The starting design is an 81-residue minibinder that lies against an NADP-dependent oxidoreductase domain-containing protein from Panagrolaimus, pairing one of its strands with a strand of this target. All structures and effects on binding here come from a prediction model, so they are plausible guesses rather than measurements.

Target sequence: MSLYTVVTDTVVDIVYIAYDKTLEVWRVFEEFHSAGKVKQLGISNFYDPSAVARLYADATVKPSVIQNRFYSDSEYDTTIRKFCNENNIIYQSFWTLTANPIIINSNAVKKMAETRGVTTAQIFFRFMMDIGVVPLTGTANETHMKQDLAVLDMPSLSSDEIQMINDMLSDSI

Starting design: SDDDVVEEFEVNVPVPPADGNPDSVDMVPLEFVVTKSGEIRLVGARRISPDGSSVELSLAEARAILDERLKDGRYLFLNAR

Structure prediction before any mutation:
């Protein structure tokens, strides 16, 4: 059983029942925060913008992070990312590279990488940061740790380059 | 006993990937139940790779991941699945 089940005309009742249970759990998280056991609260795998906005409105301790896959099935969370930007919520992506192999292996991204002497992964991570997304990585390899630090030091991609990658995201939807 | 489960939830924890790929993470939804008395009980976990494959974790492994997450005072993420 998942926290969300979506069917036609019964969706509202099921989402409402599931939402009430989601909020009950969120109240437990708020108690952890009040007790000093955690500093911040977040949500993961929340792809319904209405549910995100409702939880944000109802929460006493607001979610400060939203952590989702960055992929075409969710239309790259364009609506949720706008909500995050408007409300100072950190948007984190996971499995960012594995969800986007066609874009990362595109001739455009390869050329951006070659021009800068970086990897195509570094270009895509820089793009993610330029559009306000914090990609999660599991850095255990020293060489890849150095690459992650290099992404932070990379200058932003140009607006034309960002638009080219955004166009590829739109085409993959 | 009389402690019936009234709620279930997951806390999604990113961990270093088992295959060592530093450009990704594995995701571990820690599974909890809430009893009628209000007790919160860790009951399981899976380790999920980016390809969707998963491995069930022992309670000891799940506890270790939870303890490490809480030690840093970082985020708790409600997993909506």
């Amino acid at each position: 059983m998942s926290l969300y089940t979506v069917v036609t005309d019964t969706v509202v009742d099921i989402v409402y029942i599931a939402y009430d249970k989601t909020l009950e759990v969120w109240r437990v998280f708020e108690e952890f925060h009040s007790a000093g056991k955690v500093k911040q609260l977040g949500i993961s795998n929340f792809y319904d913008p209405s549910a995100v906005a409702r939880l944000y409105a109802d929460a006493t301790v607001k979610p400060s992070v939203i952590q989702n896959r960055f992929y075409s099935d969710s239309e790259y969370d364009t609506t949720i990312r706008k909500f995050c930007n408007e409300n100072n919520i950190i948007y984190q992506s996971f499995w960012t590279l594995t969800a986007n192999p066609i874009i990362i292996n595109s001739n455009a991204v390869k050329k951006m990488a070659e021009t800068r002497g970086v990897t195509t992964a570094q270009i895509f991570f820089r793009f993610m940061m330029d559009i306000g997304v914090v990609p999660l990585t599991g850095t255990a390899n020293e060489t890849h740790m150095k690459q992650d630090l290099a992404v932070l030091d990379m200058p932003s991609l140009s607006s034309d380059e960002i638009q080219m990658i955004n166009d590829m995201l739109s085409d993959s939807i | 006993s009389d402690d019936d489960v009234v709620e279930e939830f997951e806390v999604n924890v990113p961990v270093p990937p088992a295959d060592g790929n530093p450009d990704s993470v594995d995701m571990v939804p820690l599974e909890f139940v809430v009893t009628k008395s209000g007790e919160i009980r860790l009951v399981g976990a899976r380790r999920i790779s980016p390809d969707g494959s998963s491995v069930e974790l022992s309670l000891a492994e799940a506890r270790a991941i939870l303890d490490e997450r809480l030690k840093d005072g970082r985020y708790l993420f409600l997993n909506a699945r």

Binder Leu76, Leu78 and Ala80 make backbone hydrogen bonds with target Gly42 and Ser44. The two leucines, with binder Phe9, Val11 and Ile40, also cover a target helix bearing Val25, Trp26, Phe29 and Phe32. The binder loop from Pro17 to Val25 follows target Leu136 to Gly138, while binder Met27, Ile48 and Pro50 gather around target Trp95.

The first variant combines Val25→Ala and Leu70→Tyr. Binder Val25 rests on target Leu136 and Thr137 and has a backbone hydrogen bond to Trp95, while binder Leu70 grazes target Lys37 and Val38. Introducing the pair greatly decreases predicted affinity. No reliable pose emerges, so lost packing and crowding by tyrosine both remain possible causes.

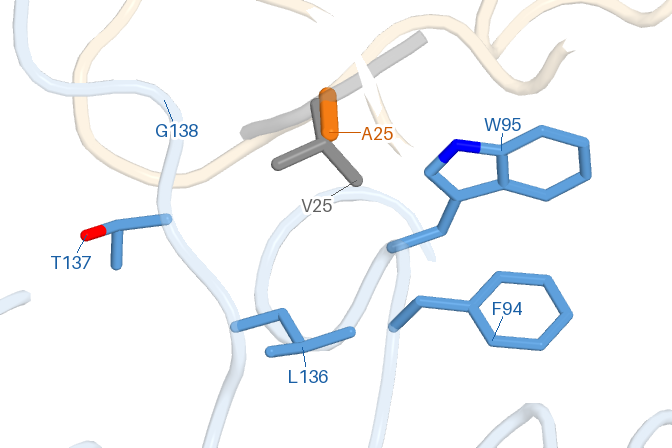
Val25→Ala, laid onto the earlier pose near target Trp95, Leu136 and Thr137, with the old side chain gray, the new one orange and target residues blue. Throughout, dashed lines are the polar contacts of just the one model drawn; the text follows the consensus of the predictions, so the two can differ.

Next come Glu7→Arg, Ser24→Ala and Ile48→Thr. Binder Glu7 sits near the like charge of target Glu24, Ser24 bonds backbone to backbone with target Gly138, and Ile48 leans on target Trp95. The computed binding verdict is strongly unfavorable. The binder cannot be placed with confidence, and no single substitution can be blamed.

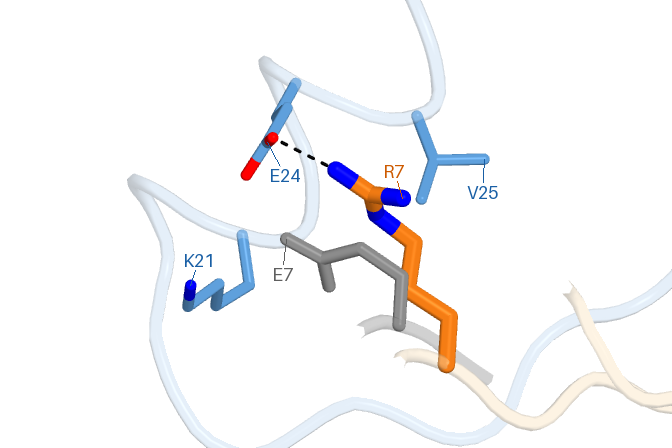
Glu7→Arg beside target Lys21, Glu24 and Val25.

Ser49→Pro and Ala80→Pro replace a serine that brushes target Trp95 and an alanine that meets target Ser44 and Phe46. For this variant, the interface is predicted to bind much as before, and the starting design is retained. Pro80 still touches Phe46 but, having no amide hydrogen, loses the backbone bond to Ser44. The pose shifts and binder Pro16 reaches target Asn141, which may compensate.

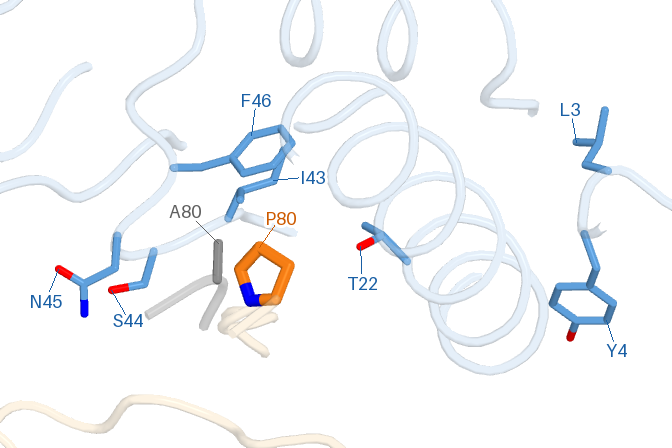
Ala80→Pro with target Ile43, Ser44, Asn45 and Phe46.

Glu7→Pro, Phe9→His and Pro17→Gln alter the binder's first strand and the loop after it. Glu7 lies near target Glu24, Phe9 covers target Val25 and Phe29, and Pro17 sits on target Gly138. Introducing these substitutions sharply lowers predicted affinity. His9 no longer reaches Phe29, and in a shifted pose Gln17 gains a backbone bond to target Ala140 while binder Ser24 loses its bond to Gly138. Poorer hydrophobic cover, a proline within a strand and the displaced loop could each contribute.

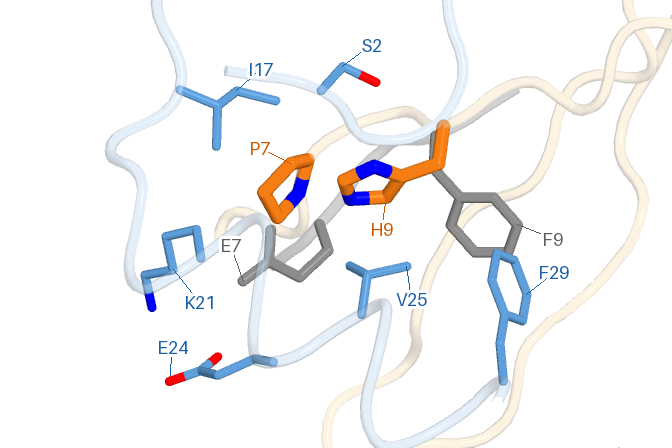
Phe9→His and Glu7→Pro facing target Lys21, Glu24, Val25 and Phe29.

Asn21→Leu alters a binder loop residue that has no lasting contact with the target. The modelled binding verdict is neutral, and the change is not kept. Leucine finds no partner either, which probably explains the indifference, although the binder moves and its Tyr75 leaves target Val65.

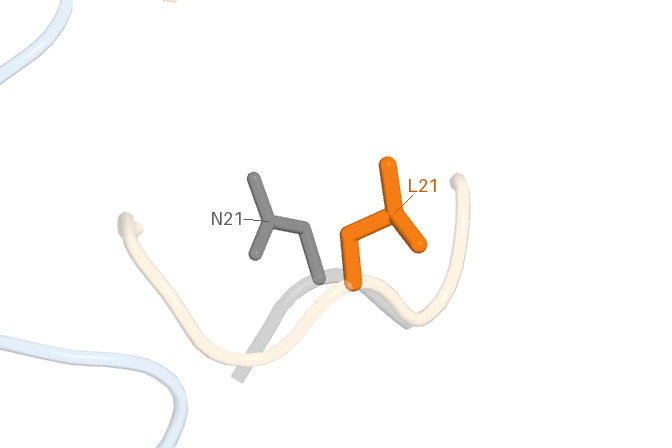
Asn21→Leu, with no target residue near enough to draw.

Met27→Ile and Ile40→Met exchange hydrophobic side chains on two binder strands. Met27 lies against target Phe94 and Trp95, and Ile40 against target Val28 and Phe32. This interface is predicted to bind worse. Ile27 keeps the same partners, whereas Met40 holds Phe32 but loses Val28. That loss may matter, or branched isoleucine may fit the aromatic pair less well than flexible methionine.

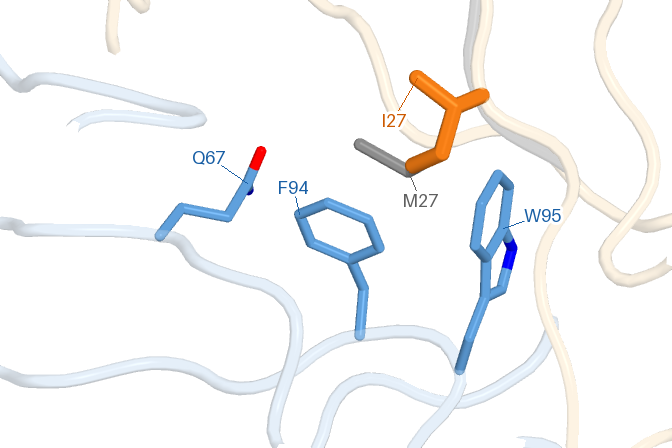
Met27→Ile beside target Gln67, Phe94 and Trp95.

Gly52→Glu adds a side chain on the binder's fourth strand, where glycine makes no persistent contact. Introducing it increases predicted affinity, and this becomes the best design so far. Glu52 forms a salt bridge with target Arg69. Because the substitution comes alone, the gain belongs to it, most likely through that charge pair.

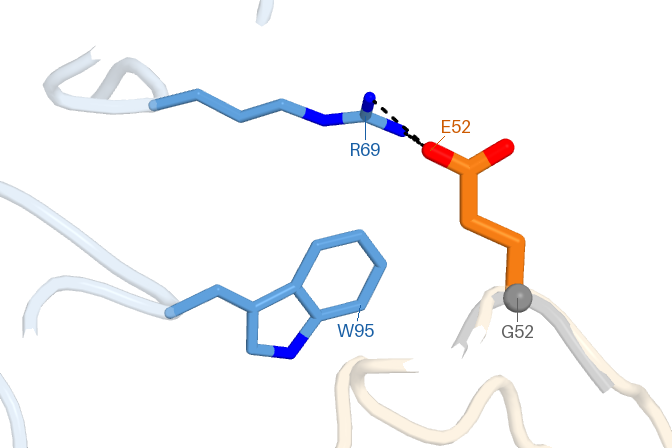
Gly52→Glu with target Arg69 and Trp95.

With Glu52 in place, Phe9→Lys, Leu78→Arg and Arg81→His are tried together. Binder Phe9 and Leu78 share target Val25 and Phe29, Leu78 also pairs with the target strand, and Arg81 skims target Ser44 and Asn45. The computed binding verdict is strongly unfavorable. There is no dependable pose to inspect, but placing positive charges on a hydrophobic patch is a likely cause.

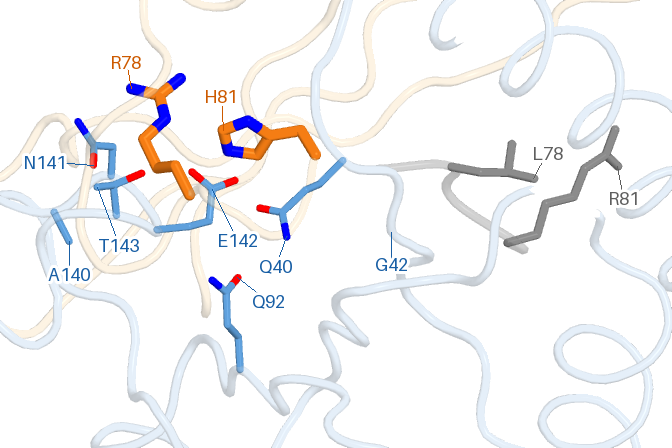
Leu78→Arg and Arg81→His, laid onto the earlier pose, with target Gln40, Gly42, Gln92 and Glu142.

Another variant carries Val43→Trp, Arg69→Tyr and Ala80→Asn. Binder Val43 has no regular target partner, the binder's own Arg69 forms a salt bridge from its helix to target Glu142, and Ala80 meets target Ser44 and Phe46. The interface is expected to bind far worse. Its geometry is uncertain, so the removed charge cannot be separated from the added bulk at positions 43 and 80.

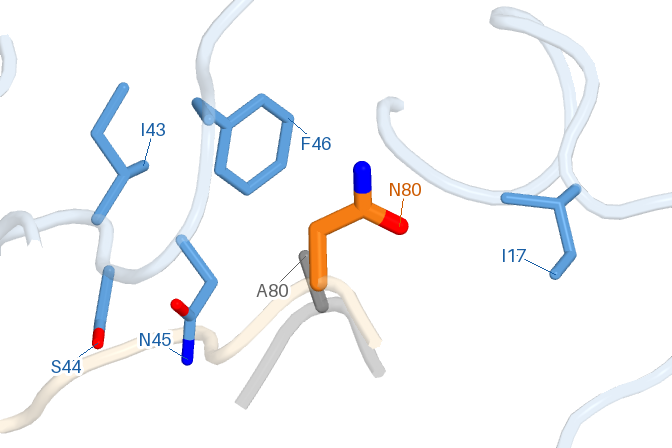
Ala80→Asn near target Ile43, Ser44, Asn45 and Phe46.

Glu7→Leu, Lys71→Ala and Arg74→Asp each replace a charged binder residue. Glu7 faces target Glu24, Lys71 on the helix has no stable contact, and Arg74 in the following loop bonds to target Thr143 and, through its backbone, to Gln40. Introducing the set raises predicted affinity, and all three join Glu52 in the best design so far. Leu7 settles against target Glu24 and Val25, while Asp74 keeps the backbone bond and forms a salt bridge with target Lys39. Relief of repulsion, added packing and the new charge pair are all plausible contributors.

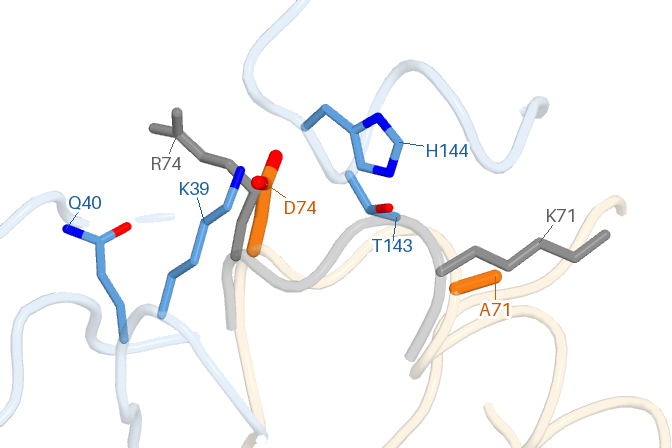
Arg74→Asp and Lys71→Ala with target Lys39, Gln40, Thr143 and His144.

Asp23→Ser shortens a binder loop residue that rests on target Leu97 and Phe125. The predicted binding verdict is strongly unfavorable. Serine hardly reaches either partner, the pose shifts, and binder Val11 and Asn12 lose their packing against target Phe29 and Ser44. The longer side chain seems to help seat the whole binder.

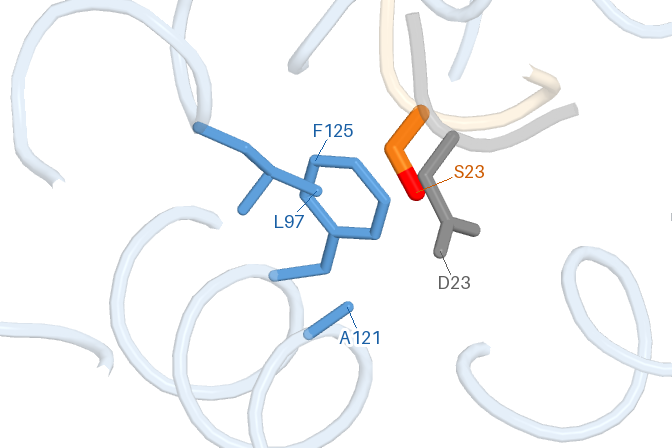
Asp23→Ser beside target Leu97, Ala121 and Phe125.

Ile40→Glu puts a charge on the binder's third strand, where isoleucine touches target Phe32. This interface is computed to bind about as well as before, and isoleucine stays. Glu40 still lies against Phe32, despite the nearby like charge of target Glu31. Its methylene groups may supply enough of the packing.

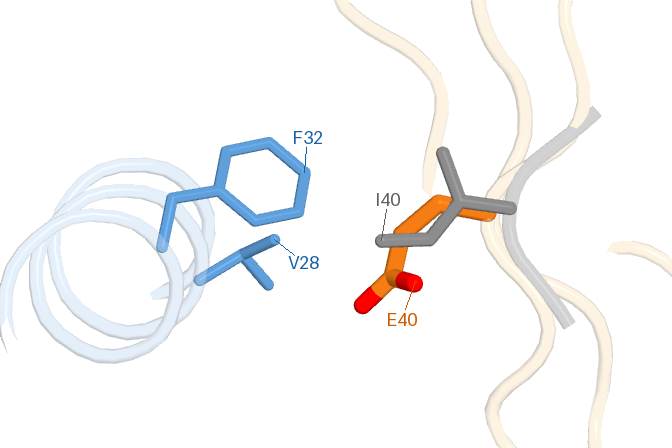
Ile40→Glu with target Val28 and Phe32.

Asp23→Glu and Phe77→Tyr each extend a binder side chain. Asp23 contacts target Leu97 and Phe125, and Phe77, on the pairing strand, covers target Gly42, Val65 and Gln67. Introducing both leaves predicted affinity essentially unchanged, and neither is carried forward. Both retain their partners, and Tyr77 adds a hydrogen bond to target Gln92. Losses elsewhere, including the salt bridge from binder Asp74, may offset that bond.

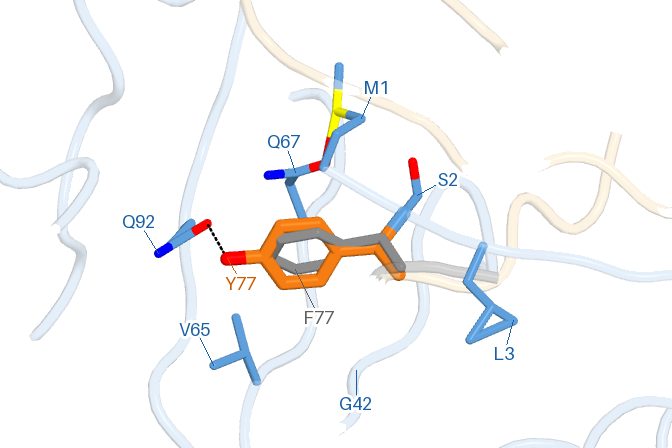
Phe77→Tyr among target Gly42, Val65, Gln67 and Gln92.

Ser49→Asn changes a residue of the binder's third strand that only brushes target Trp95. The modelled binding verdict is unfavorable. Asparagine touches Trp95 just as lightly, and although binder Tyr75 loses target Met145, the contacts offer no clear explanation.

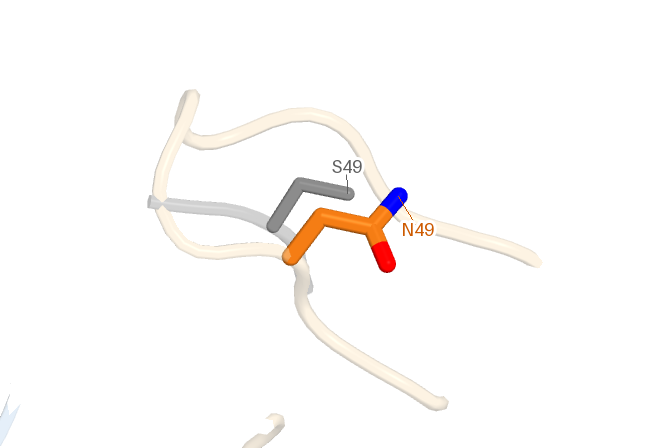
Ser49→Asn, with no target residue within drawing distance.

Arg63→Gln and Tyr75→Thr come next. Binder Arg63 is a helix residue without a lasting target contact, while Tyr75, just before the pairing strand, hydrogen bonds to target Gln40 and also touches Val65 and Met145. For this variant the interface is predicted to bind better, making it the best design so far. Thr75 keeps Gln40 and Val65 and adds target Leu41. Binder Glu52 and Phe77 gain packing on target Arg69 and Ile43, respectively, though Asp74 loses its salt bridge. Threonine's preference for an extended backbone may suit this spot, but Gln63 could share the credit.

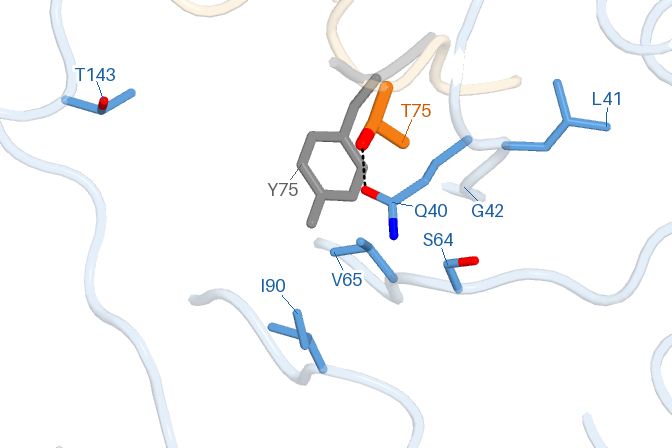
Tyr75→Thr beside target Gln40, Leu41 and Val65.

Pro17→Ala and Ala64→Arg replace the binder loop proline on target Gly138 and a helix alanine with no regular partner. Introducing them greatly decreases predicted affinity. Neither new residue holds on to the target, the pose shifts, and binder Val25 comes off target Leu136. Proline may brace this loop, since both variants that remove it fare badly, though neither tests it alone.

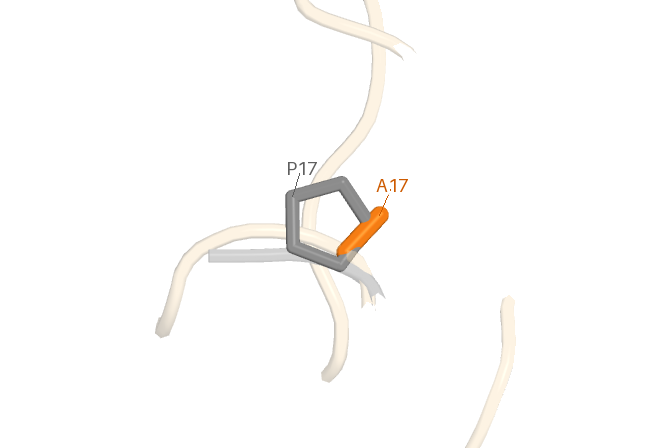
Pro17→Ala, with the old binder laid onto the new pose and no target residue close enough to draw.

Asp26→Asn removes a charge from the binder's second strand, at a residue that grazes target Trp95. The computed binding verdict is strongly unfavorable. Asn26 has no persistent contact, and the preceding loop loosens: binder Asp23 leaves target Phe125, Ser24 loses its bond to Gly138, and Val25 leaves Leu136. Aspartate therefore seems to act indirectly, perhaps by holding that loop in shape.

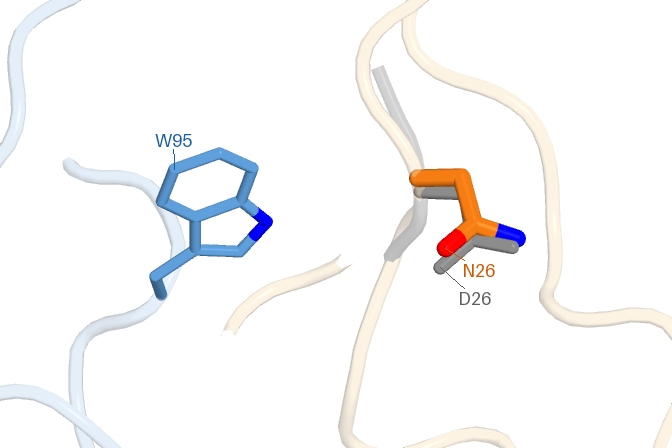
Asp26→Asn near target Trp95.

The best design overall carries Glu7→Leu, Gly52→Glu, Arg63→Gln, Lys71→Ala, Arg74→Asp and Tyr75→Thr. It is predicted to bind far better than the starting design, with a confidently modelled interface.

Final design: SDDDVVLEFEVNVPVPPADGNPDSVDMVPLEFVVTKSGEIRLVGARRISPDESSVELSLAEAQAILDERLADGDTLFLNAR

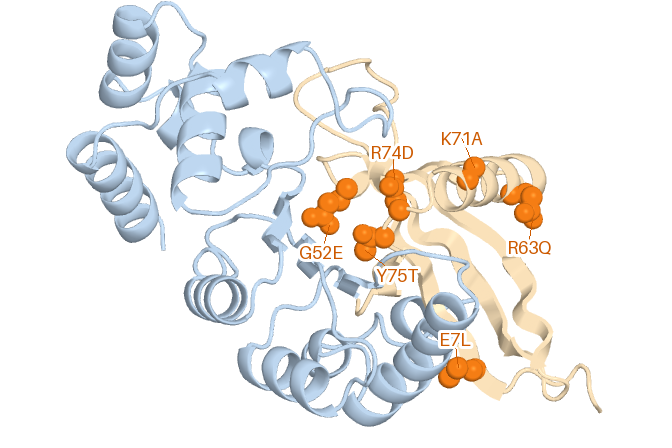
The whole final complex, with the target pale blue, the binder pale orange and the side chains that differ from the start as orange spheres.

Against this target, the predictions favor a binder strand that pairs with target Gly42 and Ser44 and carries hydrophobic residues at positions 76 to 78, with a compact residue at 80. Binder Phe9 and Val11 complete the nonpolar cover over target Val25 and Phe29, and Met27, Ile48 and Pro50 surround target Trp95. An acidic side chain at binder position 52, facing target Arg69, is the one gain traced to a single substitution. Leucine at 7 and threonine at 75 are favored as members of the groups they arrive in.

The predictions also favor preserving the binder loop along target Leu136 to Gly138, with proline at 17, valine at 25, aspartate at 26, and aspartate or glutamate at 23 to reach target Leu97 and Phe125. Binder position 21 tolerates leucine, and position 40 glutamate. The changes to avoid are shortening residue 23, putting asparagine at 26 or 49 and, on the evidence of combined substitutions, placing polar or charged side chains at 9 and 78.